The target is a JAB domain-containing protein, and the binder is a nanobody of 120 residues. The site spans target loops, a helical surface and nearby strands, mixing hydrophobic and polar side chains.

Target sequence: MEDMNNHALRDYPLEACGVILKDFTYEPCKNLSNYPKETFILDPAVFIKYDEQIWGIFHSHPGSDQPIPSQDDKVSAAFQEYKFLVGFNMKFFIYWMDEKVDALKFEPFEERHCIVNN

Starting nanobody: QVQLQESGGGLVQAGGSLRLSCAASGSSISDYYMGWYRQAPGKQRELVAHSNTDDNTTYADSVKGRFTISRDNAKNTVYLQMNSLKPEDTAVYYCNAFKGIGGLPTDVYWGQGTQVTVSS

Structure prediction before any mutation:
Amino acid sequence: MEDMNNHALRDYPLEACGVILKDFTYEPCKNLSNYPKETFILDPAVFIKYDEQIWGIFHSHPGSDQPIPSQDDKVSAAFQEYKFLVGFNMKFFIYWMDEKVDALKFEPFEERHCIVNN
Amino acid sequence: QVQLQESGGGLVQAGGSLRLSCAASGSSISDYYMGWYRQAPGKQRELVAHSNTDDNTTYADSVKGRFTISRDNAKNTVYLQMNSLKPEDTAVYYCNAFKGIGGLPTDVYWGQGTQVTVSS
Repeated sequence: MEDMNNHALRDYPLEACGVILKDFTYEPCKNLSNYPKETFILDPAVFIKYDEQIWGIFHSHPGSDQPIPSQDDKVSAAFQEYKFLVGFNMKFFIYWMDEKVDALKFEPFEERHCIVNN
Repeated sequence: QVQLQESGGGLVQAGGSLRLSCAASGSSISDYYMGWYRQAPGKQRELVAHSNTDDNTTYADSVKGRFTISRDNAKNTVYLQMNSLKPEDTAVYYCNAFKGIGGLPTDVYWGQGTQVTVSS
């Protein structure tokens, strides 16, 4: 969490983004969005470099007290098996598609979420 | 559906210039984020230059002030002007096109690459 928070502070007021690997290390990435203060897009080369090692995706919501996933964030999560972290200033939330209940989950991020599904 | 073909690579002396072209077919580049990447032997593929759909550009620190990405939407072509070339610029250069939603790249296409070799 500290690495993600440091990245979010460094890139402020732009949205910081990166990938979380299955060993739970954080890899910061460039935000390639048209509107990097309000949206993010990961560099496609990151998916070549890390491939199946990616556990989750992080992005920041700078200047937000409650970093709620946007509609686009929810659409993206619906079609991917990643965990998605959003946060700023050490307040992090996690969202993902729970296929067992066919529903998007969204809750405060805790260490119990750091699980690699087999 | 989108096909990207790079050209313009070759051998050049340090301090020289090259212009790479990436001709796209199958869809308009105006709908895509476009970029140039490079990969030297034994190294990871890295972003060199990025052009968003509003023609805002970003560059790797190692090429800022020397390289320029541009588009010609009428020719459906993206260019990389490379000036003041250094031996460390030696790599295969790849053109890339993608769209994205919710932070994830979608509809990702890569060209086959063009070799740039900078001699000392």

All structures and outcomes here are computed; none has been measured. Residues are numbered sequentially along each chain, without an antibody numbering scheme. Every substitution is in the binder, and each round modifies the running best, initially the starting design.

At the outset, the binder's CDR1 and CDR2 meet the target loop from L32 to Y35. CDR3 lies across target I41, P44, F47, I57 and F84, while the framework contacts target D43, A45, I48 and K49.

Round 1. What does P105F, in CDR3, do to the design?

Result: Predicted affinity falls sharply. The proline rests against target P44 and F47. Phenylalanine keeps both and adds target L42, but binder V108 loses target P44. Proline restricts the backbone, so it may hold CDR3 in a shape that extra hydrophobic surface cannot make up for.

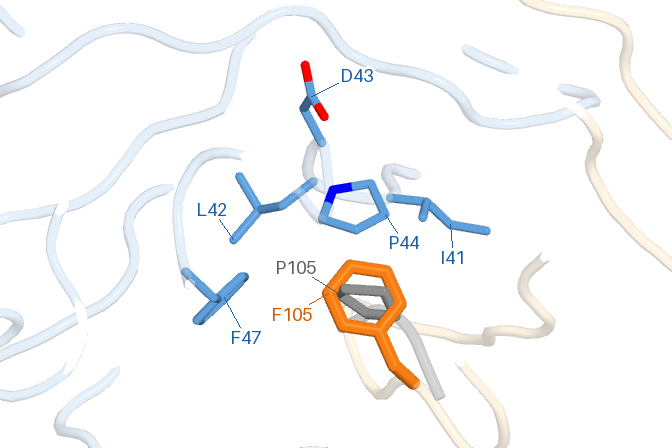
P105F beside target L42, P44 and F47, with the old side chain in gray, the new one in orange and the target's residues in blue. Dashes in these pictures mark polar contacts in a single prediction; the description keeps to bonds found in a majority of the models.

Round 2. How does T58I+G100V+L104I, spanning CDR2 and CDR3, fare?

Result: This is expected to be a stronger binder, and it becomes the running best. I58 reaches target L32, where threonine made no lasting contact. V100 sits against target I41, which glycine only grazed. I104 keeps target I57 and F84 and trades Q80 for F40. Binder D54 loses its hydrogen bond to target Y35. Better hydrophobic packing is a plausible cause, though no single substitution can be credited.

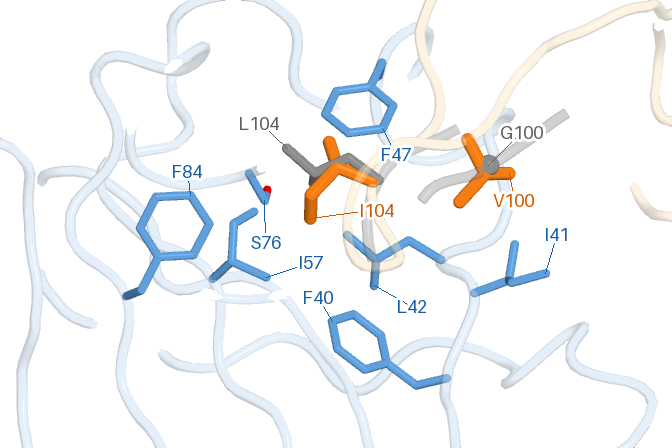
L104I and G100V with target F40, I41, I57 and F84.

Round 3. What follows from I58Y in CDR2?

Result: Predicted affinity holds about level, so I58 stays. Tyrosine gives up target L32 and only brushes K30, while binder L47 loses its contact with that lysine. The packing on target L32 therefore seems dispensable on its own.

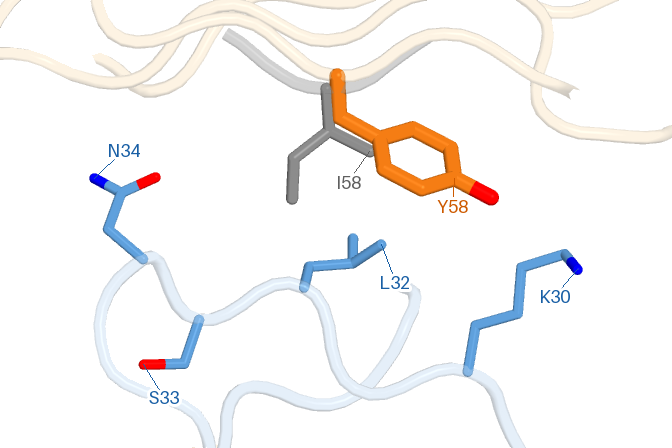
I58Y near target K30, L32 and N34.

Round 4. What is the effect of N96K, at the base of CDR3?

Result: A much weaker binder is expected. The asparagine only skims target P44, and with lysine the complex cannot be modelled reliably. The old contact explains little; perhaps a long, charged side chain has no room beneath the loop.

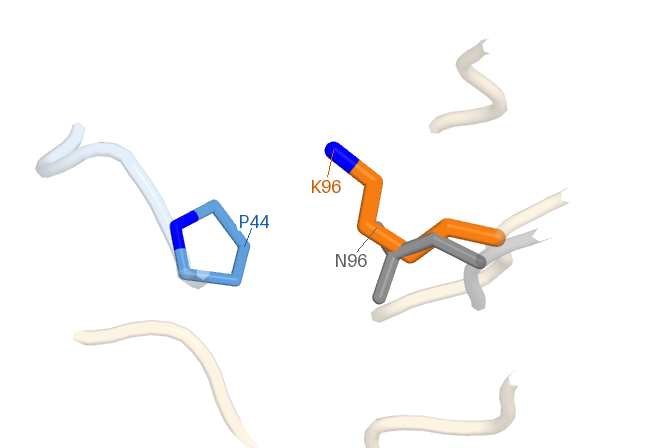
N96K with target P44.

Round 5. How does Y33G+N96D+P105L, in CDR1 and CDR3, compare?

Result: Predicted affinity drops steeply. Y33 had covered target I41, N96 had grazed target P44, and P105 had nestled against target L42, P44 and F47. No dependable arrangement emerges for the variant, so the blame cannot be divided, although two of these positions have already proved sensitive.

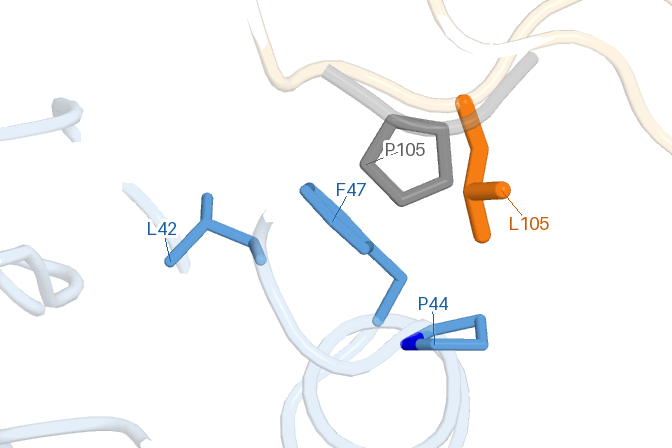
P105L with target L42, P44 and F47.

Round 6. What happens with P105M in CDR3?

Result: The design is expected to bind far more weakly. Proline's fit against target L42, P44 and F47 gives way to a complex with no trustworthy placement. Methionine is hydrophobic but flexible, which supports the idea that this position needs proline's compact, rigid ring.

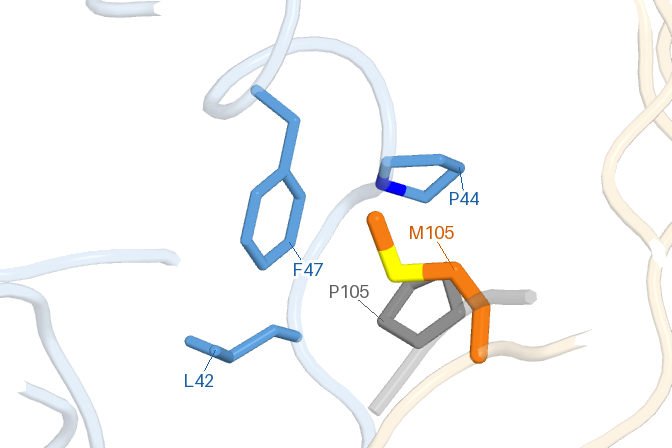
P105M with target L42, P44 and F47.

Round 7. What does G103I, in the middle of CDR3, bring?

Result: There is a large fall in predicted affinity. The backbone hydrogen bond to target L42 survives, and isoleucine adds contact with target F40 and S76, including a backbone hydrogen bond to the serine. Its neighbours are affected, however: binder I101 loses target V75 and S76, and binder I104 loses target F40. Glycine probably lets the loop lie close without crowding them.

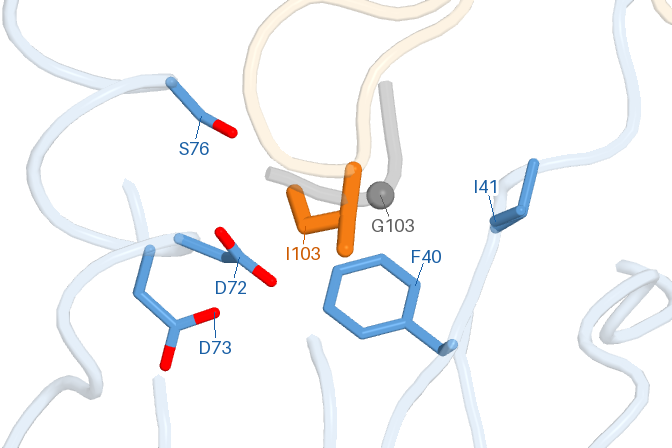
G103I near target F40, I41 and S76.

Round 8. How does the design respond to I104R in CDR3?

Result: It is expected to be a far weaker binder. Isoleucine lies among target F40, I57 and F84. Arginine keeps only I57 of these and moves toward target F47 and Y82. Placing a charge in such hydrophobic surroundings is likely costly.

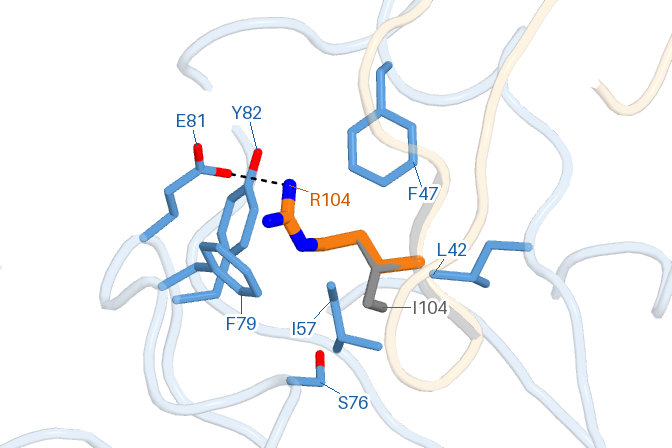
I104R with target F47, I57 and Y82.

Round 9. What about I104F at the same position?

Result: Predicted affinity is essentially unchanged, and I104 is kept. Phenylalanine retains target I57 and F84, leaves F40, and reaches F47, Q80 and Y82. The pocket appears to accept a larger hydrophobic group without rewarding it.

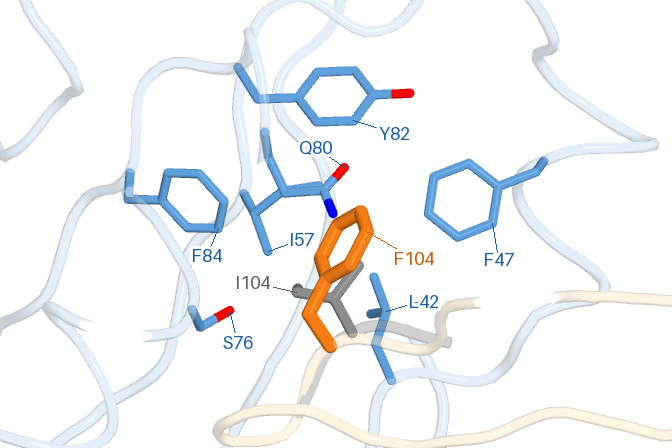
I104F with target F47, I57, Q80, Y82 and F84.

Round 10. What comes of V100S+G102S+I104V, all in CDR3?

Result: The variant is expected to bind about as well, leaving the running best in place. S100 has little of valine's contact with target I41. S102 meets target D72 and S76, which glycine hardly reached, and hydrogen-bonds to the D72 backbone. V104 keeps target I57 and F84 while exchanging F40 for Q80. Gains and losses may cancel, or each may be small.

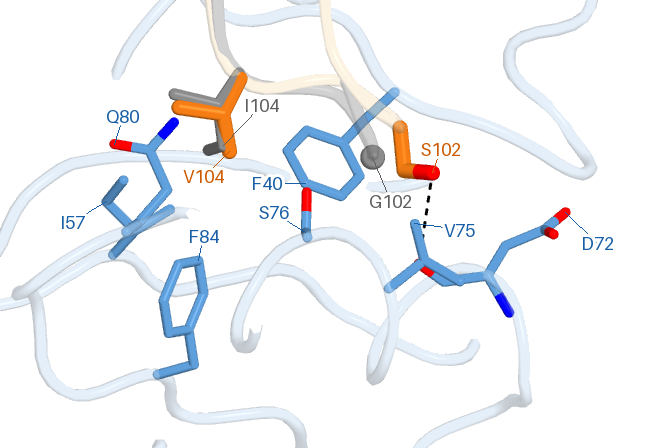
I104V and G102S with target I57, D72, S76, Q80 and F84.

Round 11. What does Y33T do in CDR1?

Result: Predicted affinity barely moves, so Y33 remains. Tyrosine lies against target I41, whereas threonine makes no consistent contact. The ring seems to add little, possibly because binder F98 and V100 also cover target I41.

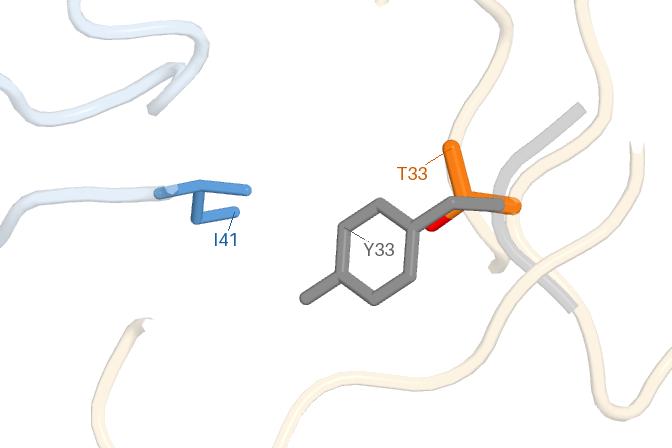
Y33T with target I41.

Round 12. How does N56T+G102R+I104F, across CDR2 and CDR3, turn out?

Result: A weaker binder is expected. T56 loses most of asparagine's contact with target N34. R102 forms a salt bridge with target D72 and a backbone hydrogen bond to target S76, but binder I101 loses its hold on target V75 and S76. F104 again spreads across the hydrophobic pocket. Since I104F alone was neutral, suspicion falls on the other two substitutions or on the combination.

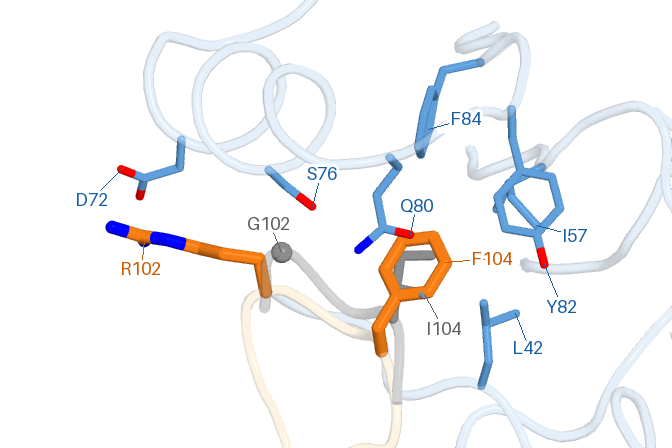
I104F and G102R with target I57, D72, S76, Y82 and F84.

Round 13. What is the outcome of N56Y+F98L+D107R, in CDR2 and CDR3?

Result: Predicted affinity falls. Y56 still contacts target N34, and position 107 has no persistent target contact with either charge. F98 spans target I41 and P44, but leucine reaches only P44, and binder W110 loses target A45. Reduced hydrophobic coverage may be responsible, though the substitutions are not separated.

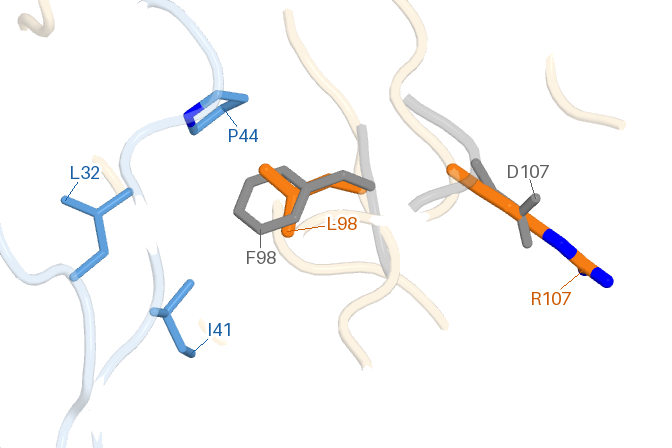
F98L and D107R with target L32, I41 and P44.

Round 14. Where does I58S+I101Y+P105Q, in CDR2 and CDR3, leave the design?

Result: It is expected to be much weaker as a binder. S58 loses target L32. Y101 adds target F79 but lacks isoleucine's backbone hydrogen bond to target S76. Q105 gains a hydrogen bond to the backbone of target L42 while losing F47. Given the earlier single substitutions at 105, removing proline is the likeliest cause.

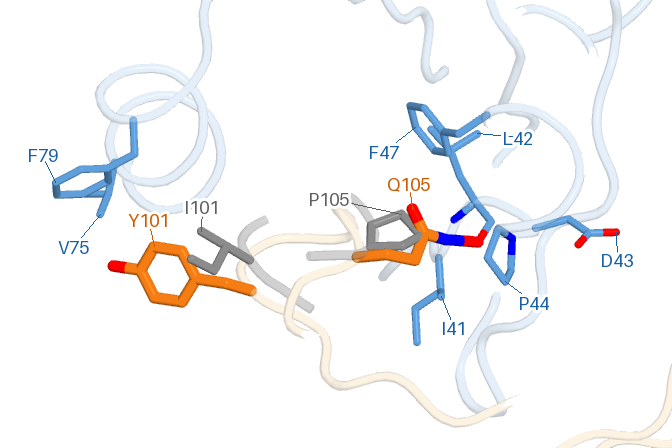
P105Q and I101Y with target L42, P44, F47, V75 and F79.

Round 15. What results from S28I+N56E+I104L, one in each CDR?

Result: Predicted affinity stays much the same, and none of these is adopted. Position 28 makes no sustained contact before or after. E56 keeps target N34 and adds a hydrogen bond to target Y35. L104 holds target I57 and F84, swapping F40 for L42 and Q80. A level total may conceal opposing effects.

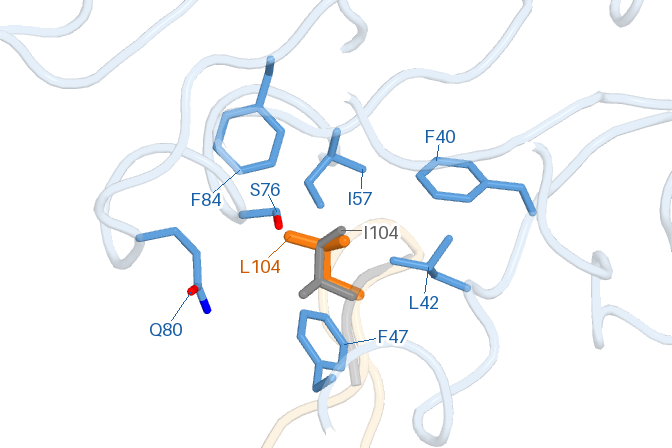
I104L with target F40, L42, I57, Q80 and F84.

Round 16. What does N56E, in CDR2, do by itself?

Result: Predicted affinity rises, making this the running best. Asparagine touches only target N34. The longer glutamate also lies against target Y35 and hydrogen-bonds to it, a role that suits a carboxylate. Binder T57 gains a backbone hydrogen bond to target N34, and binder I58 now contacts that residue too. These gains apparently outweigh the loss of some contacts by binder N52 and I101. The comparison suggests that S28I, I104L or both offset the benefit in the previous round.

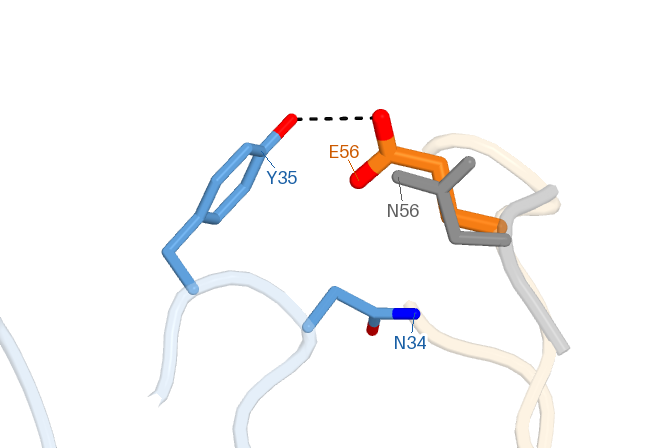
N56E with target N34 and Y35.

Round 17. How does I58M+I104S+T106R, in CDR2 and CDR3, perform?

Result: The design is expected to be a weaker binder. M58 keeps target L32 but loses N34, as binder E56 also does. R106 reaches target F79 and Q80, where threonine only grazed Q80. S104 scarcely touches the target F40, I57 and F84 that isoleucine packed against. Leaving this pocket underfilled is a plausible cost, though it is not tested alone.

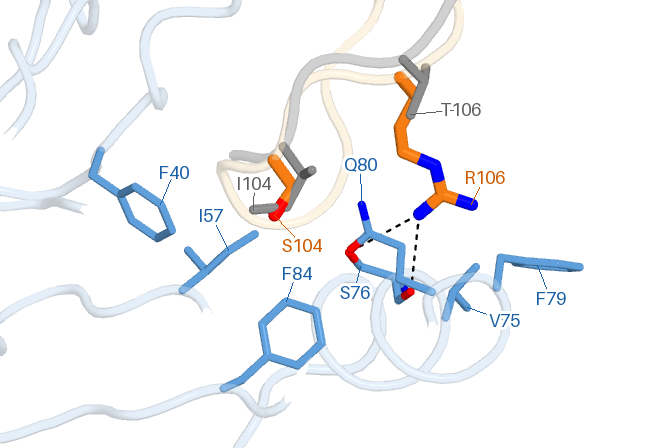
I104S and T106R with target F40, I57, F79, Q80 and F84.

Round 18. What happens with F98P in CDR3?

Result: Predicted affinity falls a long way. Proline keeps target P44 but loses I41, and framework Q44 loses its hydrogen bond to target K49. Besides removing the aromatic ring, proline may distort the backbone at the start of the loop.

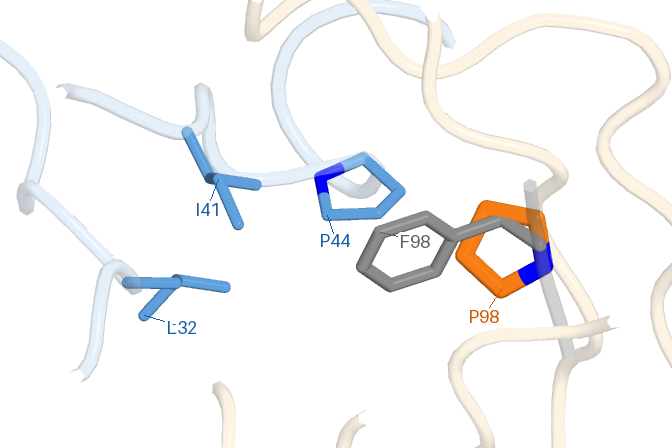
F98P with target L32, I41 and P44.

The best design overall comes from round 16 and carries N56E+T58I+G100V+L104I. It is expected to be a stronger binder than the starting nanobody, and its interface is modelled with confidence.

Final sequence: QVQLQESGGGLVQAGGSLRLSCAASGSSISDYYMGWYRQAPGKQRELVAHSNTDDETIYADSVKGRFTISRDNAKNTVYLQMNSLKPEDTAVYYCNAFKVIGGIPTDVYWGQGTQVTVSS

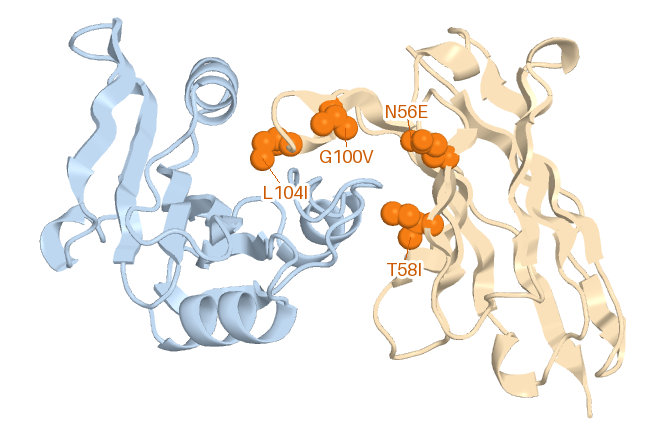
The whole final complex, with the target in pale blue, the binder in pale orange and the side chains that differ from the start as orange spheres.

For this target, the predictions favor a closely fitted, hydrophobic CDR3. That means keeping binder P105 against target L42, P44 and F47, G103 with its backbone bonded to target L42, and the aromatic F98 across target I41 and P44. Binder position 104 suits a hydrophobic side chain facing target I57 and F84, with some freedom in size. In CDR2, the predictions favor glutamate at 56, reaching target N34 and Y35. Framework Y37, Q44 and W110 complete the interface along target D43 to K49, though they were never varied.

Binder positions 33 and 58 appear more forgiving, and the separate value of V100 is unsettled. The predictions argue against replacing P105, adding bulk at 103, or introducing proline at 98, lysine at 96 or arginine at 104. New contacts, even a salt bridge, need not raise predicted affinity when neighbouring residues lose theirs.